Engineer: The target is bacterial primosomal protein N, or possibly one domain of it: MEYPPFVRLANVLIWGRDERAIKSLGNEFFSDIKKEVEKRGCKGWAIFPPTACVLSRLKGVWRYHLLIKAPVGDDISSVLAPLFRARKSIEGVQVSLDIDPISLL

The starting design is a 63-residue minibinder: SNLTEPDRAFEVFLRSQGAKNGVKDVDKDLLKEVFSKEELEEGLKRTKSPILKKKYEEYIKVM

Where do they meet?

Analyst: Binder helices 1 and 2 lie across target strands bearing L9, A10, N11, F48, H65 and L67, while helix 3 reaches toward the target's F6. Binder R15 and E39 form salt bridges with target D98 and K69. These structures and every effect on binding are computed, and none has been tested experimentally.

Engineer: The first candidate is V12->Y in helix 1, where valine packs against target L9 and A10. Better, worse or a tie?

Analyst: Far worse, by prediction, with no reliable pose. Valine probably fills a shallow space against the strands that cannot take a tyrosine ring.

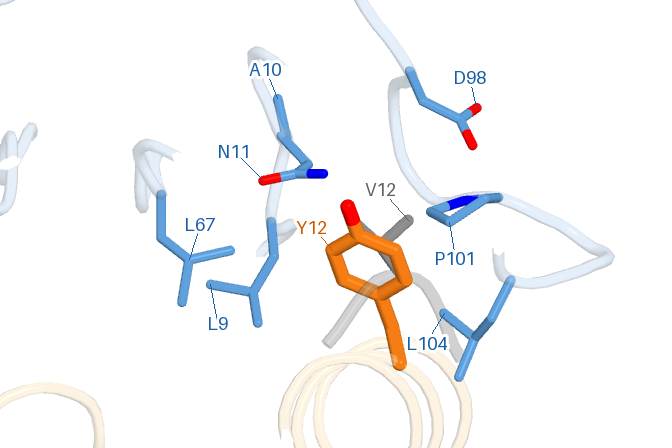
V12->Y near target L9, A10 and N11, with the old side chain gray, the new one orange and target residues blue. In every panel, a dashed line is a polar contact in that particular model; the description keeps to bonds found in a majority of the models.

Engineer: E42->V replaces a helix 3 glutamate with no consistent target contact. Does the binder attach better?

Analyst: No, it is predicted to attach about as before. Valine finds no steady partner either, although binder E39 picks up target P4. The starting design remains the running best.

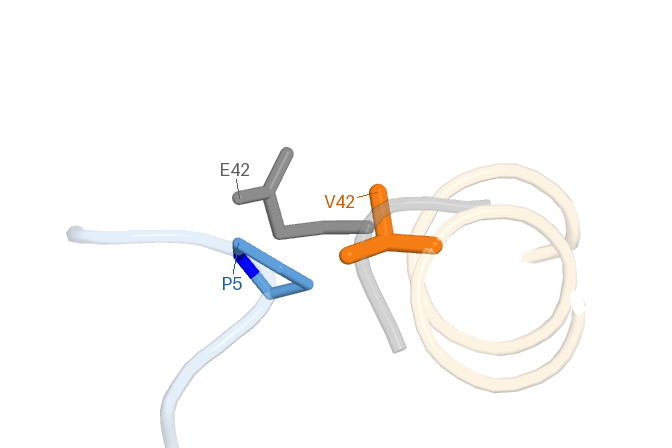
E42->V beside target P5.

Engineer: Binder P6, in helix 1, rests on target F6. Does P6->A make a weaker binder?

Analyst: No, predicted binding is essentially unchanged. Alanine lets go of F6, suggesting that this contact contributes little. Proline stays.

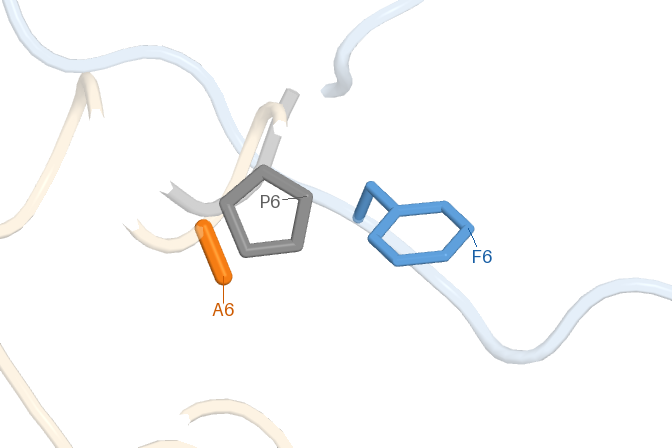
P6->A beside target F6.

Engineer: E33 in helix 2 lies against target F48. True or false: E33->F costs binding.

Analyst: True, the predicted loss is large, and no dependable pose emerges. Pairing aromatic rings can be favorable, but this spot may lack room for one, or need a polar tip facing water.

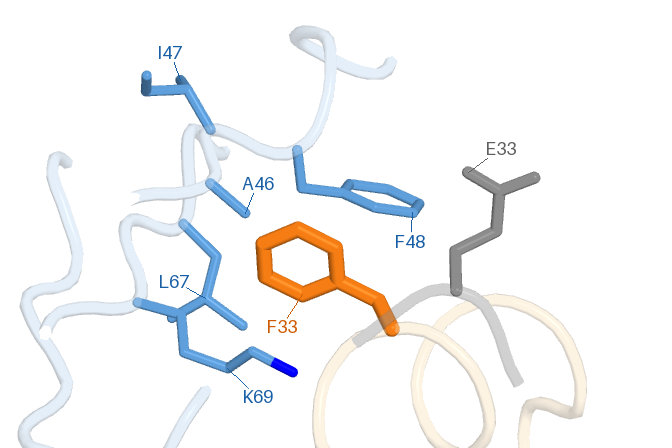
E33->F near target F48, L67 and K69.

Engineer: R8 in helix 1 packs against target D100. Would you keep R8->K or drop it?

Analyst: Keep it; predicted binding improves, making this the running best. Lysine retains the positive charge but only grazes target D100 and P101, while binder S16 gains packing against target H65. The slimmer side chain may let the helix settle, though the contacts offer no firm explanation.

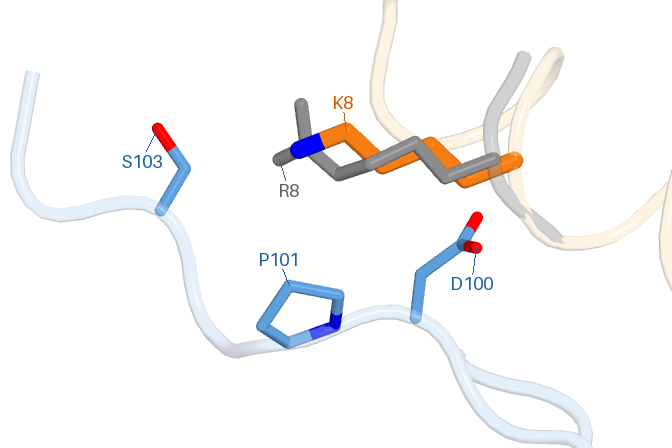
R8->K near target D100, P101 and S103.

Engineer: Binder F35 sits in a loop and just brushes target L9 and K69. How would you rate F35->E?

Analyst: Far worse in the prediction, with no trustworthy pose. Such light contact hardly accounts for that. The ring may support the binder's own core, where a charge would be costly.

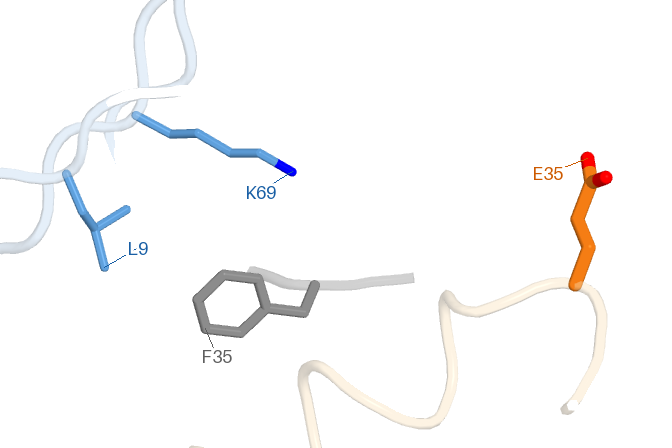
F35->E, overlaid on the earlier pose, near target L9 and K69.

Engineer: Next is L30->V + E39->D. L30 in helix 2 packs against target F48 and L67, and E39 in helix 3 pairs with target K69. Is attachment better?

Analyst: No, it is expected to be much poorer. Valine only skims L67, and aspartate loses the salt bridge, brushing target P5 and F6 instead. The pose shifts: binder E33 gains a backbone hydrogen bond to K69, but E5 leaves target V72 and S16 leaves target H65. Both new side chains may be too short, and their effects cannot be separated.

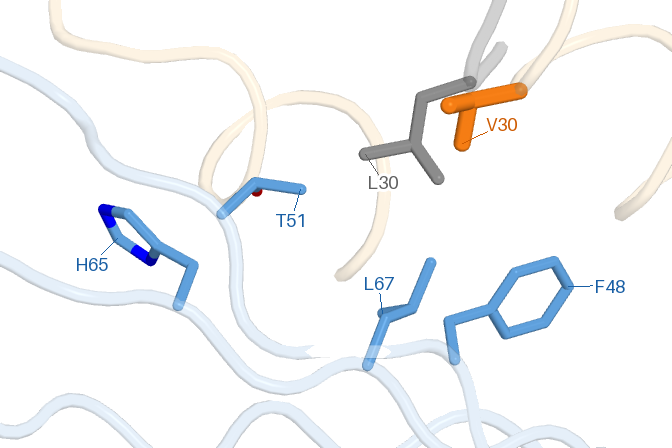
L30->V near target F48, T51, H65 and L67.

Engineer: V12->A + L30->E changes the residues covering target L9 and A10, and F48 and L67, respectively. Is this a weaker binder?

Analyst: Yes, it is predicted to be weaker. The binder adopts a different pose, with A12 on target F48 and E30 lacking a steady partner. Shrinking one hydrophobic side chain and charging another probably undermines the original fit, though either could be responsible.

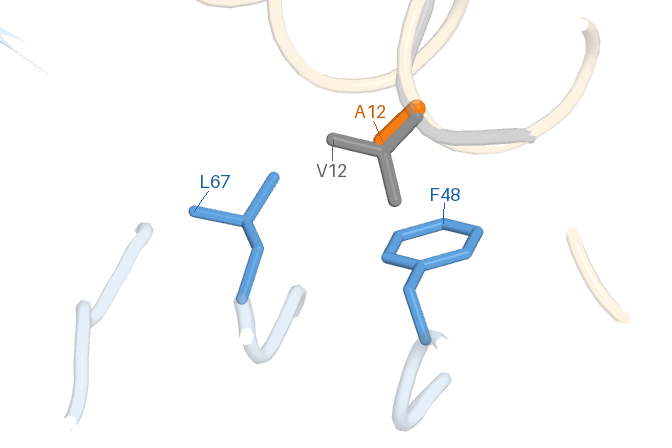
V12->A near target F48 and L67, with the old binder overlaid on the new pose.

Engineer: Binder loop residue D25 grazes target V54, and E38 in helix 3 has no regular contact. True or false: D25->K + E38->D costs binding.

Analyst: False; modeled binding is about level. K25 has no stable contact, D38 brushes target P4, and binder S16 loses its backbone hydrogen bond to target H65. Both substitutions seem peripheral, and neither is carried forward.

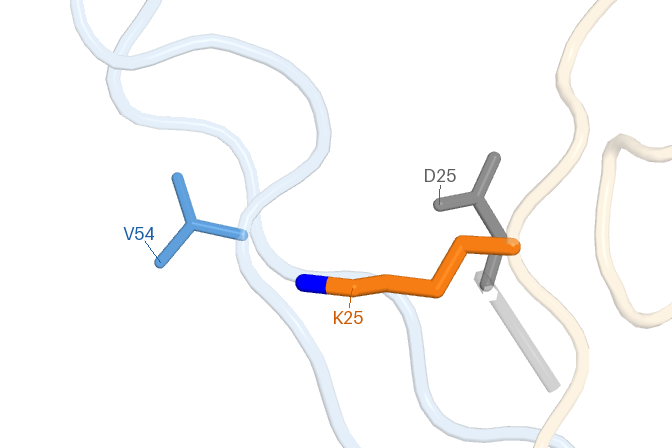
D25->K beside target V54.

Engineer: Binder V26, in the same loop, also grazes target V54. Keep or drop V26->I?

Analyst: Either way; predicted binding hardly shifts, so valine stays. Isoleucine touches V54 just as lightly, its extra carbon apparently adding little. Binder E42 gains packing against target Y3 without evident benefit.

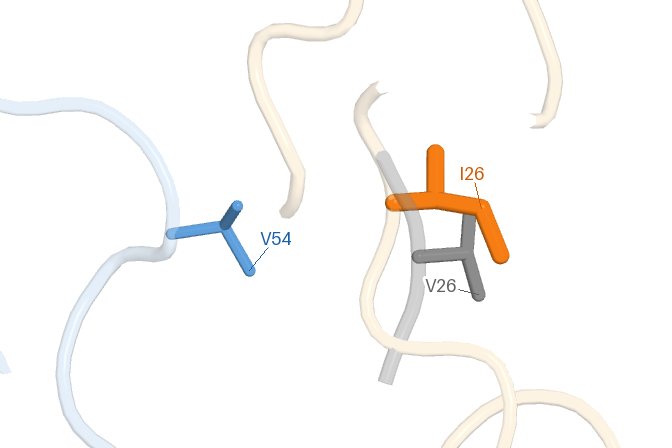
V26->I beside target V54.

Engineer: F35->N returns to the loop phenylalanine at the edge of target L9 and K69. Better, worse or a tie?

Analyst: Far worse, with no convincing pose predicted. Neutral asparagine fares like glutamate, so charge alone is not the explanation. Losing the large hydrophobic ring is the likelier cause.

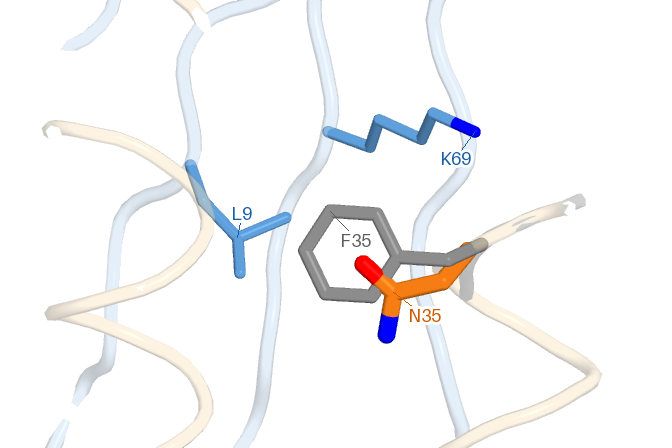
F35->N, overlaid on the earlier pose, near target L9 and K69.

Engineer: S16 in helix 1 packs against target N11 and H65, with a backbone hydrogen bond to H65. Does S16->K attach better?

Analyst: No, far less well by prediction, and the pose becomes uncertain. Serine lies close against the strands, where a long, charged lysine probably cannot fit.

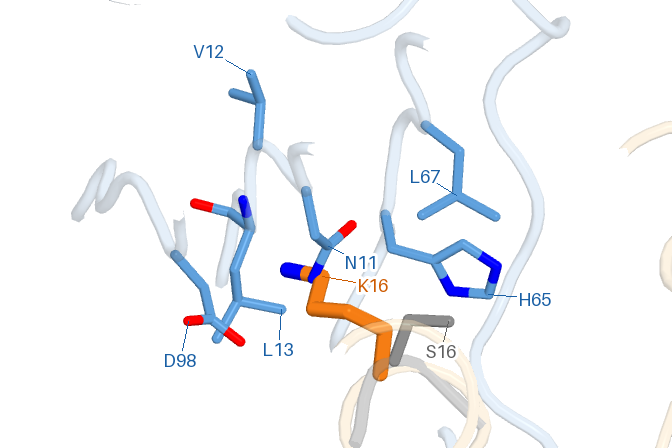
S16->K, overlaid on the earlier pose, near target N11, H65 and L67.

Engineer: Now L30->M + R46->K. The leucine covers target F48 and L67, and the helix 3 arginine leans on target F6. Does binding weaken?

Analyst: Yes, it weakens in the prediction. Both replacements keep the same partners, so the contacts do not explain it. Flexible methionine may fit less snugly than leucine, but the lysine could equally be the cause.

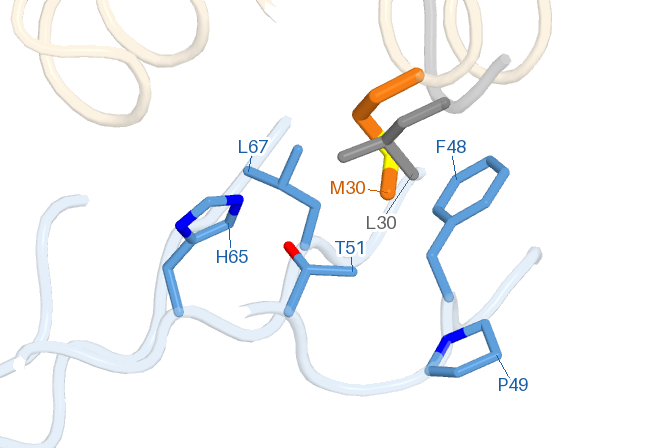
L30->M near target F48, T51 and L67.

Engineer: E11 in helix 1 has no lasting target contact. True or false: E11->L costs binding.

Analyst: False; it gains predicted binding and becomes the running best, retaining K8. Leucine packs against target P101 and L104, and binder V12 adds contacts with target N11 and P101. Covering this hydrophobic patch on the target's C-terminal loop probably drives the gain. Binder E5 also ends up near target D100, a like charge.

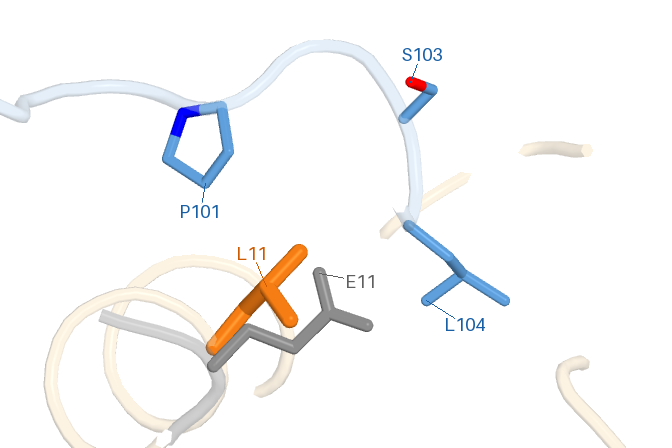
E11->L near target P101, S103 and L104.

Engineer: That E5, in helix 1, also packs against target V72, while binder loop residue S49 brushes target L104. Keep or drop E5->W + S49->N?

Analyst: Keep it; predicted binding improves, and both substitutions join the running best. Tryptophan spreads across target F6, R8, V72 and D100, and binder K8 now packs against D100. N49 still only brushes L104. A broad ring replacing a repulsive charge is a plausible reason, but neither substitution is tried alone.

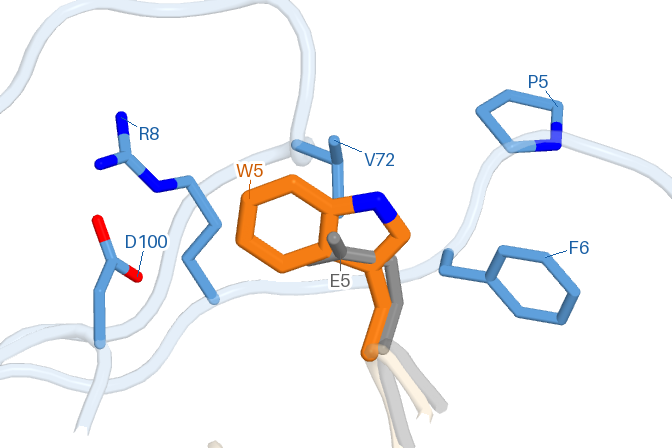
E5->W near target F6, R8, V72 and D100.

Engineer: F13 in helix 1 packs against target L67. How would you rate F13->M?

Analyst: Worse, as modeled. Methionine makes only glancing contact with target L9 and L67. Binder A9 gains packing on target V7, and F35 on target L9, without making up the loss. The rigid ring probably fills this space better.

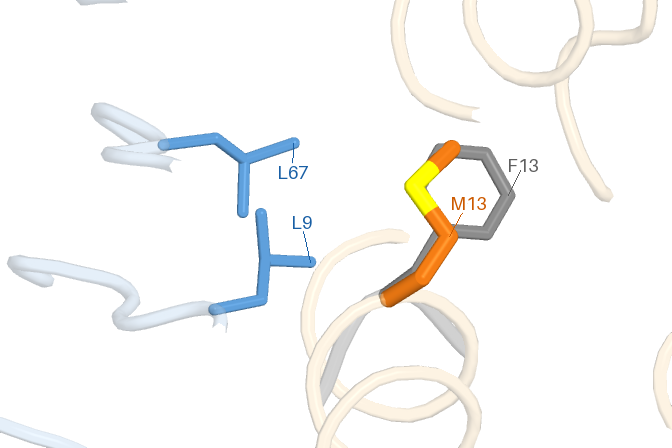
F13->M near target L9 and L67.

Engineer: R15 in helix 1 pairs with target D98 and hydrogen-bonds to the backbone of target S103 and L105. E42 in helix 3 now grazes target Y3 and F6. Does R15->E + E42->F attach better?

Analyst: No, predicted attachment is much weaker. E15 loses those bonds and puts a negative charge beside D98. F42 packs against target P4 and F6, but binder L3 loses target I102 and S103, and W5 loses D100. The charge reversal is the likelier cause, although this pair does not isolate it.

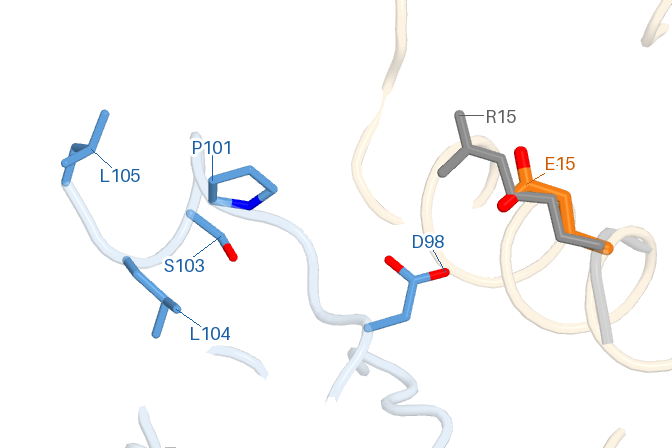
R15->E near target D98, S103 and L105.

Engineer: Which design is best overall?

Analyst: The one carrying E5->W + R8->K + E11->L + S49->N, predicted to bind far better than the start, with a confidently modeled interface. Its sequence is: SNLTWPDKAFLVFLRSQGAKNGVKDVDKDLLKEVFSKEELEEGLKRTKNPILKKKYEEYIKVM

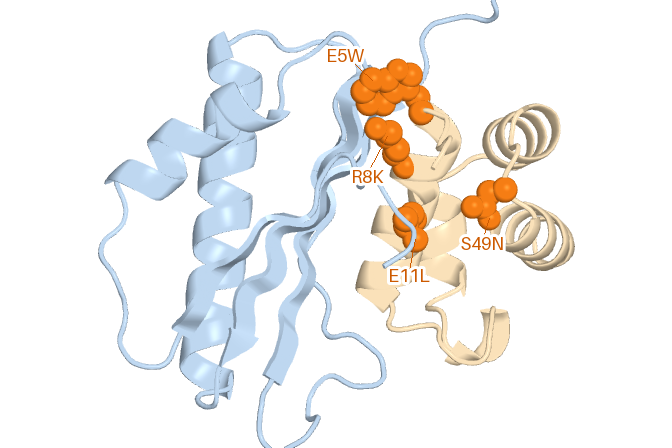
The final complex, with the target pale blue, the binder pale orange and side chains that differ from the start as orange spheres.

Engineer: What does this target want from a binder?

Analyst: The predictions favor close-fitting hydrophobic side chains over its strands: binder V12 on target L9 and A10, F13 on target L67, and L30 and V34 around target F48. Binder position 16 suits a small residue beside target H65, and F35 seems to need its ring despite little direct contact.

Around that center, they favor leucine at binder position 11 against target P101 and L104, and lysine at 8 near target D100. Binder R15 and E39 complement target D98 and K69, and W5 covers target F6 and V72, though the evidence for these comes from paired substitutions.

The models argue against bulky replacements at binder positions 12, 16 and 33, polar residues at 35, and probably shorter or charged residues at 30 and negative charges facing target D98 or D100. The substitutions tried at binder positions 6, 25, 26 and 38, and valine at 42, make little predicted difference.